A tryptophan, the only one in the chain, sat between two phenylalanines along a helix at the heart of this site. The target was a GST N-terminal domain-containing protein from Anaerolineae, possibly one domain of a longer chain, and the binder was a 69-residue minibinder. Every structure and binding effect that follows was inferred by computation, not observed.

The target sequence: MIKLYRPADCPDCAEIEAALQEMVVAHQVIVLEGGQTAAELGPKVALPAIRENNRTISGPGAINTYLKELAKFVADWQRFQSDSCYLDDEGQTC

The starting binder: SKEKQKQIEKVQSQWFEYQMDHQRHKKRIVVIIGGEGSEEGRRAEERLLEKYQRMKEKFEKKLEKILKQ

Structure prediction before any mutation:
């Protein structure tokens, strides 16, 4: 499960959440208030932060890169359903 | 022959490329599509296994055809 840890007041978070929803990606939004922390993030992680398994992504540039990479993965998953990408001598590549 | 060897190497390269993509999706798809234990994630994992077997058979047949030339 992908987790978005965010502060209550987060101008950038609407865009992040919309991107995850549009991709139809399983995710959970966790709001941390009043200096709350999450044990899996540690004390040094700036919010908002994304957690995928043991990978933590923090900061606006890193999150944007992660979302672009994730969108590519979801798109590749859809194309991966086609056999012709890998078998066709007539020149399709995935 | 040289031509047959080039055909074999192309099929092996295509199979390797497929295996890399299969492994990449296998590692991540359950987490992303539905989360751990979800029905959607389980179905995605099942489709991956079915596709792997189907692709393996198609690659084997393609290689067999080349070897019989």

The binder's first helix lay across the target's Phe73, Trp77 and Phe80, while its second reached the target loop carrying Asp83, Tyr86 and Leu87. Each variant mutated the working design, the best binder so far, and was judged against it.

Under Ile29Leu/Phe59Arg, the predicted interface became neither stronger nor weaker, so the working design stood. Leu29, in the first helix, kept the target's Trp77 but let go of Phe73. Arg59, in the second, gave up packing against the target's Tyr86 and only grazed Leu87. New contacts from the binder's Gln14 and Trp15 to that leucine may have compensated.

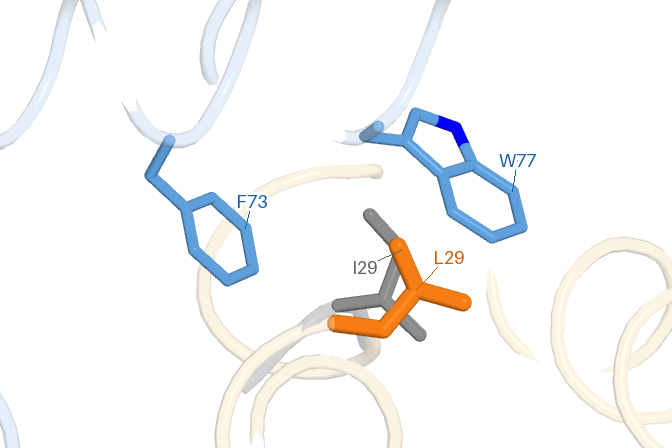
Ile29Leu beside the target's Phe73 and Trp77, with the old side chain gray, the new one orange and target residues blue. Here and below, any dashes link polar atoms that lie close in one sampled model; the discussion ignores those that don't recur across predictions.

The predicted effect of Tyr18Leu/Lys51Phe on binding was a reduction. Tyr18 had rested on the target's Phe80 and Tyr86, and Lys51 had paired with its Asp83 and hydrogen-bonded to the Phe80 backbone. Phenylalanine can make neither polar interaction, but the variant could not be placed reliably, so the cause remained uncertain.

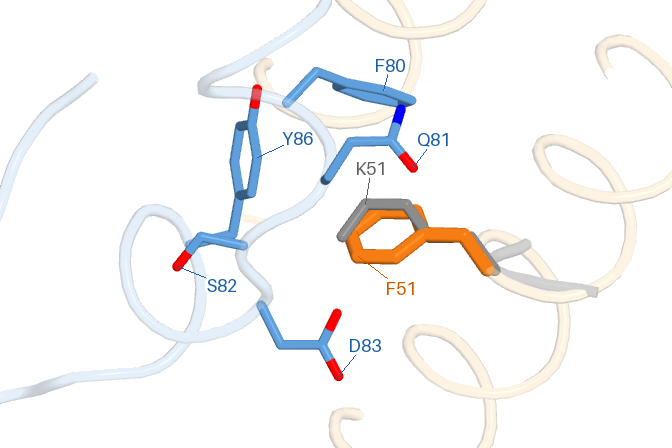
Lys51Phe, laid onto the earlier design's pose, near the target's Phe80, Gln81 and Asp83.

His25Phe/Met55Tyr made a far better predicted binder, which became the working design. Phe25 kept the histidine's contacts with the target's Phe73, Trp77 and Phe80 and added Asp76. A nonpolar ring plausibly suited that aromatic surface better, being cheaper to strip of water. Tyr55 still packed against the target's Tyr86 and Leu87 and now hydrogen-bonded to Asp83. Either mutation, or both, could have driven the gain.

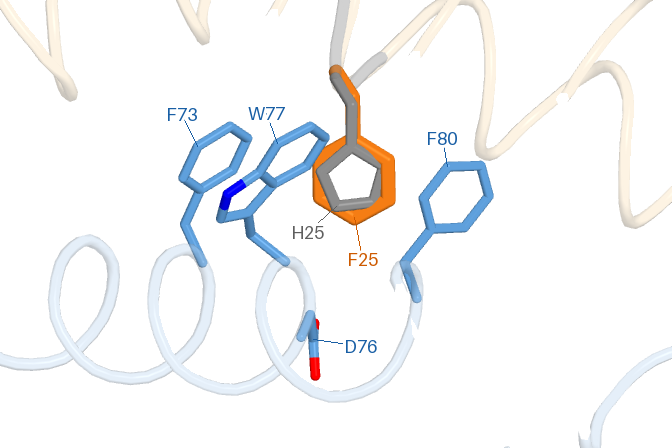
His25Phe among the target's Phe73, Asp76, Trp77 and Phe80.

Arg28Met/Phe59Val brought a large loss in predicted affinity. Arg28, in the first helix, had formed salt bridges with the target's Glu52 and Glu69, despite the nearby positive charge of the target's Arg55. Methionine preserved the packing but not the charge pairing, while the small Val59 scarcely reached the target's Leu87.

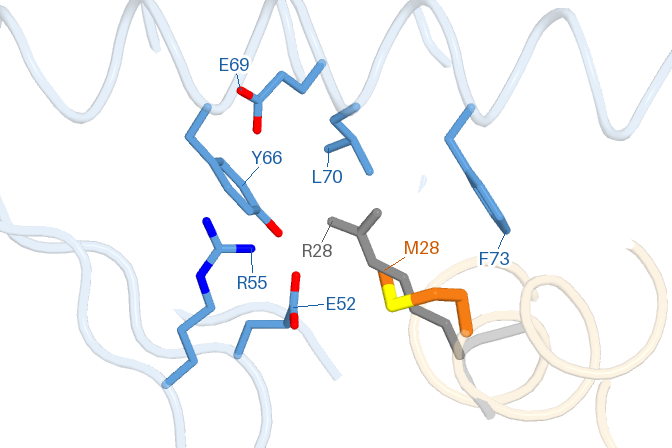
Arg28Met near the target's Glu52, Arg55, Glu69 and Phe73.

With Tyr55Met/Lys58Val, the modelled interface was about as strong as before, and the pair was not kept. Met55 held on to the target's Tyr86 but lost Leu87 and the hydrogen bond to Asp83, while Val58 touched Leu87 as the lysine had. This hinted that Phe25 accounted for much of the earlier gain.

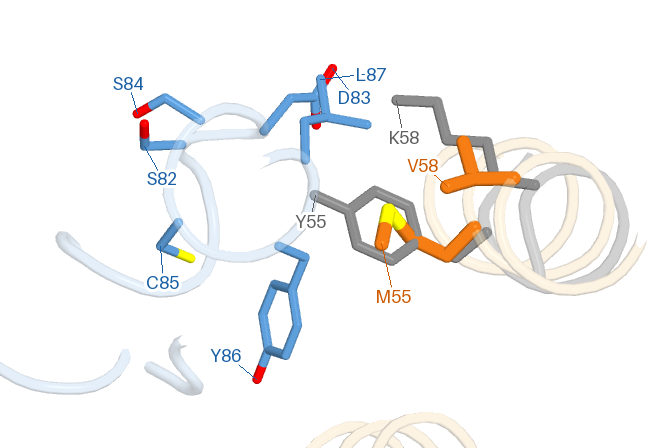
Tyr55Met/Lys58Val along the target loop containing Asp83, Tyr86 and Leu87.

The computed effect of Tyr18Val/Ile33Tyr was an improvement, and both mutations were carried forward. Valine still reached the target's Phe80 and Tyr86, so position 18 apparently needed no ring. At the end of the first helix, Tyr33 settled against the target's Trp77, which isoleucine had only brushed. The binder's Val31 also gained a backbone hydrogen bond to the target's Met1.

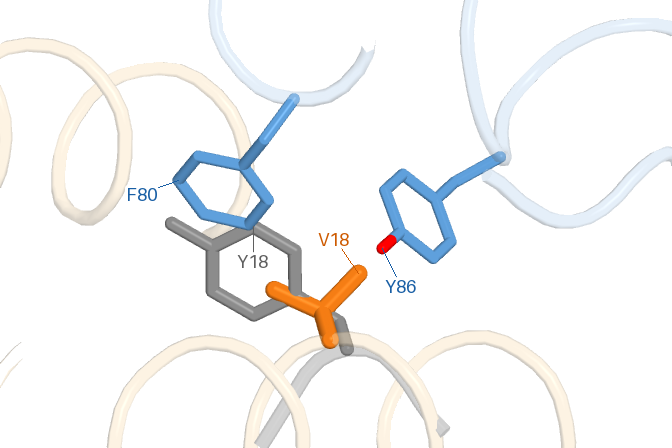
Tyr18Val against the target's Phe80 and Tyr86.

Val18Tyr/Phe25Leu/Tyr33Glu/Phe59Tyr made a far poorer predicted binder. Tyr18 had the same partners as valine. Leu25 still met the target's aromatic residues but lost Asp76, Glu33 traded packing on the target's Trp77 for a hydrogen bond, and Tyr59 lost the target's Tyr86. Removing both rings from around Trp77 was a plausible cause.

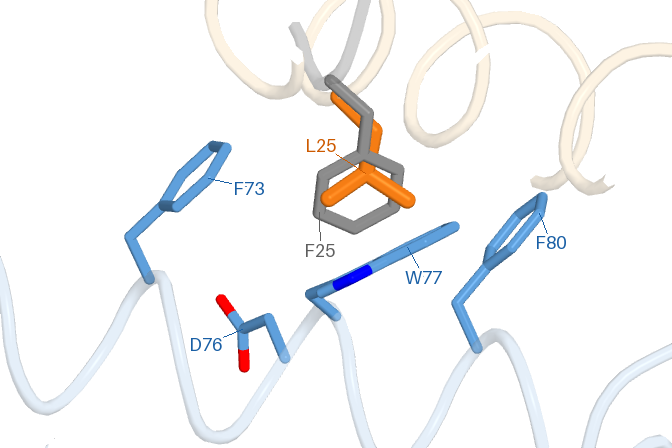
Phe25Leu facing the target's Phe73, Asp76, Trp77 and Phe80.

Phe25Ala/Tyr52Ser lowered predicted affinity sharply. Alanine barely reached the target's Phe73, and the binder's neighboring Arg24 lost its salt bridge to Asp76. The binder's Tyr52 had only skimmed the target's Phe80, and serine made no lasting contact, so the missing ring at 25 seemed the likelier cause.

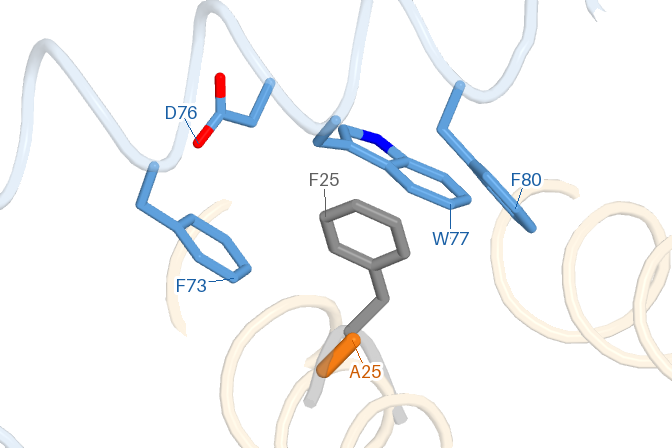
Phe25Ala opposite the target's Phe73, Asp76, Trp77 and Phe80.

Under Lys10Val/Asp21Ser/Arg47Gln/Leu48Arg, the predicted interface weakened. The first two mutations removed hydrogen bonds to the target's Asp89 backbone and Tyr86, along with Asp21's packing. In the second helix, Gln47 shifted from the target's Gln81 to Trp77, and Arg48 lost Phe80, putting a charge where leucine had covered aromatic surface.

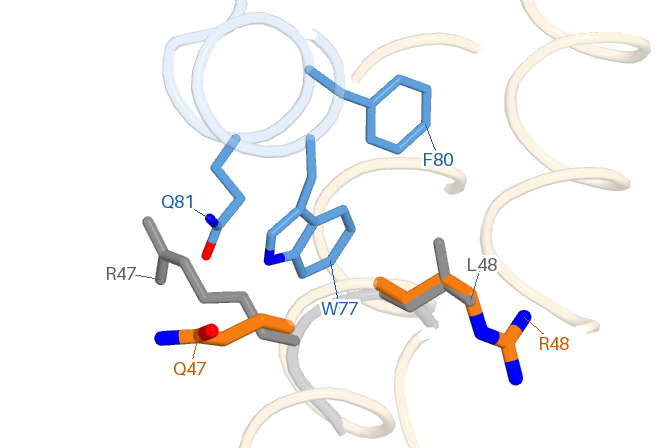
Arg47Gln/Leu48Arg near the target's Trp77, Phe80 and Gln81.

The effect of Phe25Trp/Arg28Glu on computed binding was a large reduction. Tryptophan kept all of phenylalanine's partners, although its bulk may have carried a cost. Glu28 offered the clearer explanation, since it erased the salt bridges and brought negative charge toward the target's Glu52 and Glu69.

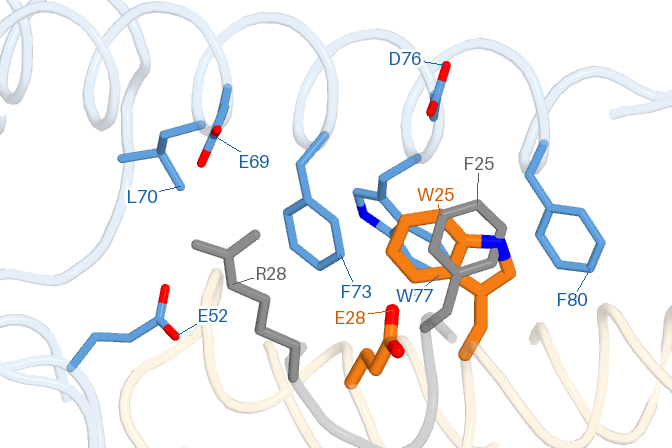
Phe25Trp/Arg28Glu with the target's Glu52, Glu69, Phe73, Trp77 and Phe80.

Asp21Gly/Arg28His/Arg47Met/Leu48Arg made a much poorer modelled binder. Gly21 abandoned the target's Phe80 and Tyr86, and glycine also tends to loosen a helix. His28, shorter than arginine and mostly uncharged, retained only the target's Phe73. Met47 could not hydrogen-bond to the target's Gln81, and Arg48 again lost Phe80.

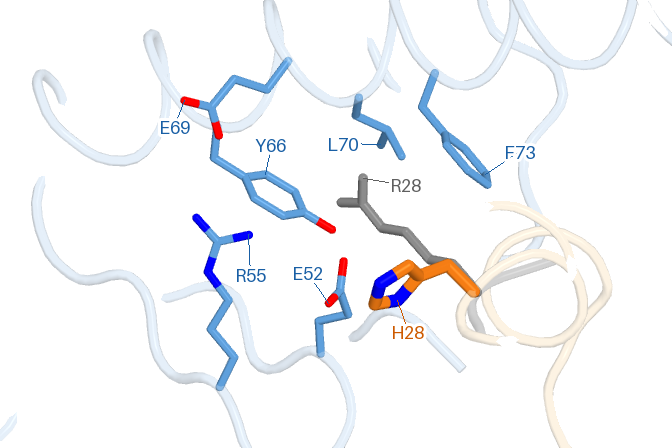
Arg28His near the target's Glu52, Glu69 and Phe73.

Val31Lys/Tyr55Met gave a loss in predicted affinity. Lys31 kept the backbone hydrogen bond to the target's Met1 but no longer packed against it. In this working design, Tyr55 had hydrogen-bonded to the backbone of the target's Phe80 and Ser82, and methionine lost those bonds along with Cys85 and Leu87. Since Met55 had been tolerated earlier, either the tyrosine now mattered more or Lys31 bore the cost.

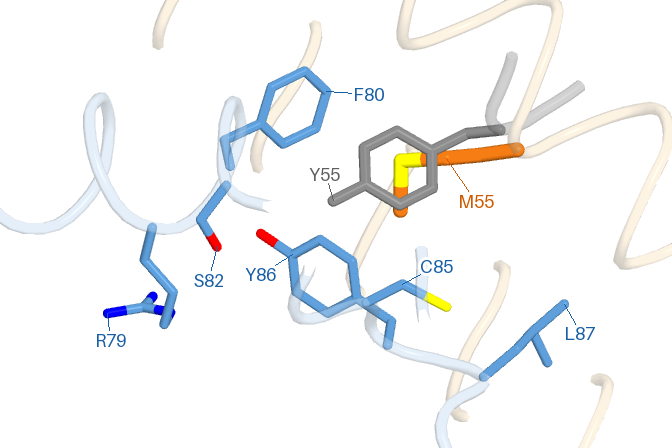
Tyr55Met beside the target's Phe80, Ser82, Cys85, Tyr86 and Leu87.

With Glu17Arg/Ile29Leu/Lys51Gln/Phe59Tyr, the predicted interface grew stronger, and this became the working design. Arg17 and Leu29 kept their predecessors' partners, the target's Tyr86 and its Phe73 and Trp77, respectively. Gln51 replaced a salt bridge to the target's Asp83 with a hydrogen bond, and Tyr59 retained only Leu87. These contacts did not explain the gain.

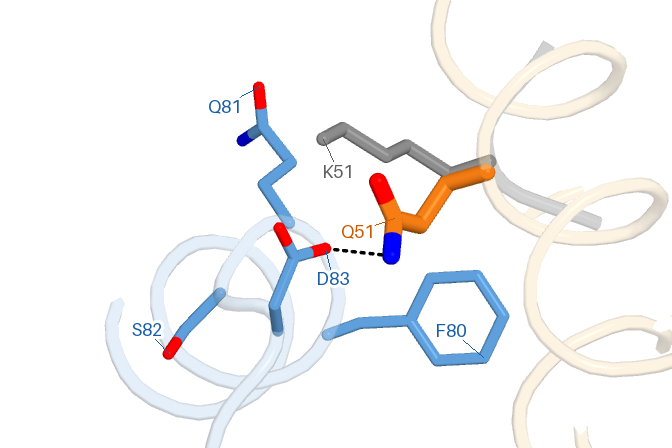
Lys51Gln next to the target's Phe80, Gln81 and Asp83.

The modelled effect of Val31Pro/Tyr33Phe/Tyr55Leu/Lys68Asn was a reduction in binding. Pro31 lost packing against the target's Glu52 and Asn53, and proline may have strained the helix. Leu55, lacking a hydroxyl, gave up the hydrogen bonds to the target's backbone as well as contact with Tyr86. Phe33 kept the target's Trp77 and added its Val25, while position 68 stayed clear of the interface.

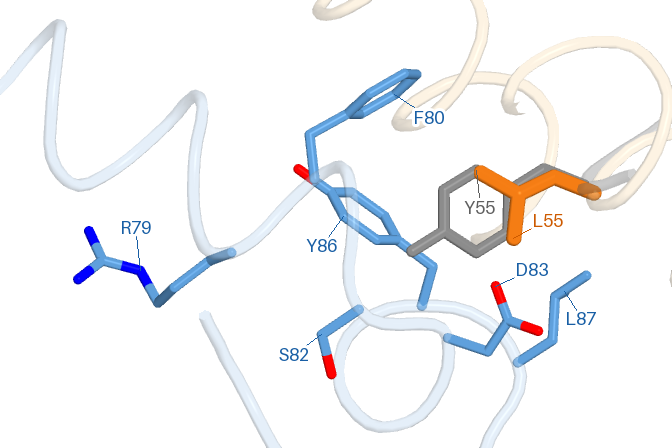
Tyr55Leu near the target's Phe80, Ser82, Tyr86 and Leu87.

Gln14Asp/Arg17Leu made a roughly equivalent predicted binder and was not adopted. Asp14 still touched the target's Leu87, and Leu17 its Tyr86. This stretch of the first helix seemed to accept quite different chemistry.

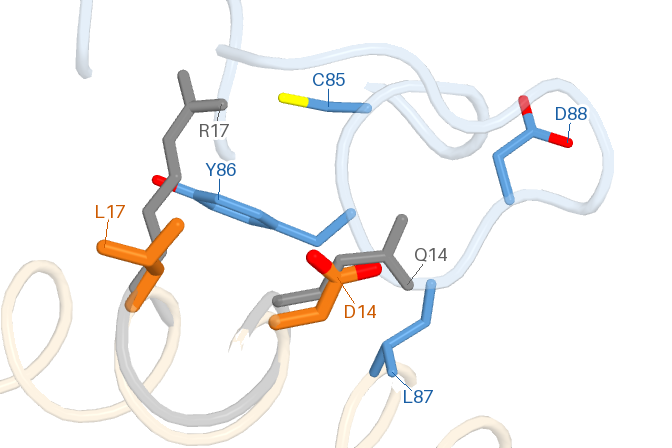
Gln14Asp/Arg17Leu beside the target's Tyr86 and Leu87.

Val18Ala/Arg28Thr caused a steep fall in predicted affinity. Alanine kept the target's Tyr86 but fell short of Phe80 and Leu87. Threonine, short and neutral, touched the target's Phe73 and paired with neither glutamate.

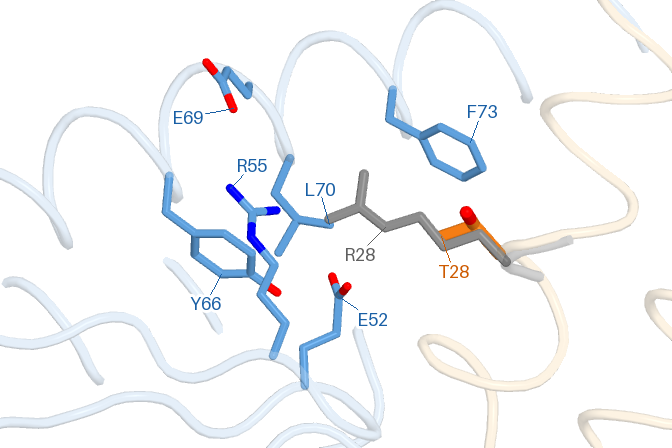
Arg28Thr near the target's Glu52, Glu69 and Phe73.

Under Phe25Val/Arg28Ile/Gly34Ser/Ala44Arg, the computed interface became far weaker. No dependable pose emerged, so the new contacts were unknown. The binder's Gly34, in a loop, and Ala44, in the second helix, had hardly met the target, which pointed tentatively to the loss of the ring at 25 and the charge at 28.

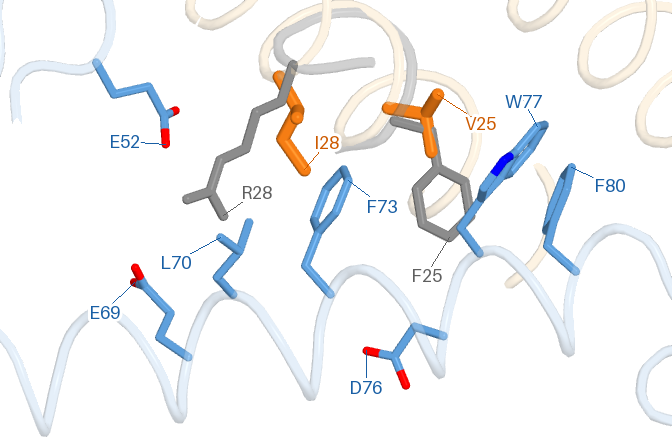
Phe25Val/Arg28Ile, laid onto the earlier design's pose, near the target's Glu52, Glu69, Phe73, Trp77 and Phe80.

The predicted effect of Arg17Tyr/Arg28Gln/Leu48Ile/Gln51Leu was a large reduction. Tyr17 stayed on the target's Tyr86, Ile48 lost its Phe80, and Leu51 gained its Trp77 while dropping the hydrogen bond to Asp83. Gln28 was polar but formed no salt bridges, and their loss again seemed a likely contributor.

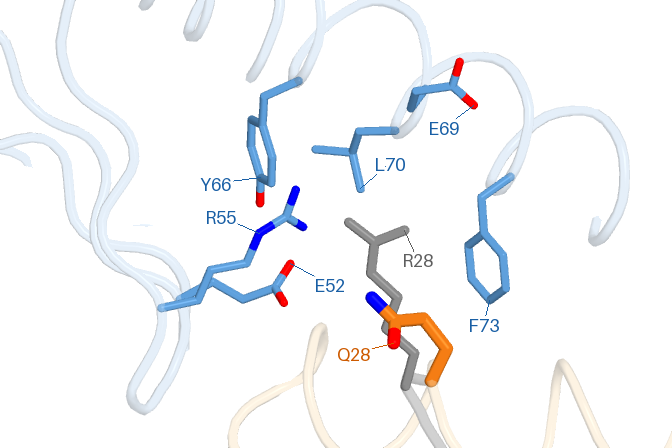
Arg28Gln near the target's Glu52, Glu69 and Phe73.

The best design overall therefore carried Glu17Arg/Tyr18Val/His25Phe/Ile29Leu/Ile33Tyr/Lys51Gln/Met55Tyr/Phe59Tyr. It was predicted to bind far better than the starting design, with a confidently modelled interface.

Its sequence: SKEKQKQIEKVQSQWFRVQMDHQRFKKRLVVIYGGEGSEEGRRAEERLLEQYQRYKEKYEKKLEKILKQ

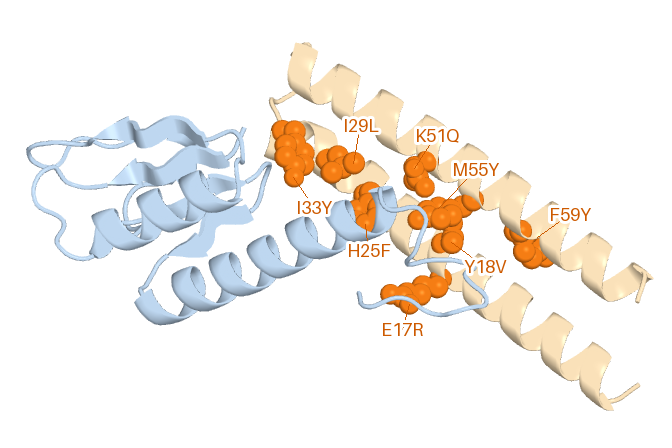
The whole final complex, with the target pale blue, the binder pale orange and side chains that differ from the start as orange spheres.

So what did this target want? The predictions favored, above all, phenylalanine at binder position 25, against the target's Phe73, Trp77 and Phe80, and arginine at 28, paired with the target's Glu52 and Glu69. Every variant that replaced either fared far worse, although neither was ever mutated alone.

Around that core, the predictions favored nonpolar packing from the binder's Val18, Leu29, Val31, Ile32 and Leu48, with an aromatic ring at 33. Toward the target's loop, they favored side chains that both packed and hydrogen-bonded: Asp21 to Tyr86, Gln51 to Asp83 and, less certainly, Tyr55 to the backbone. Binder positions 14, 17 and 59 looked more forgiving. The changes to avoid were a smaller side chain at 21 or 25, a neutral or acidic one at 28, and a charged one at 48.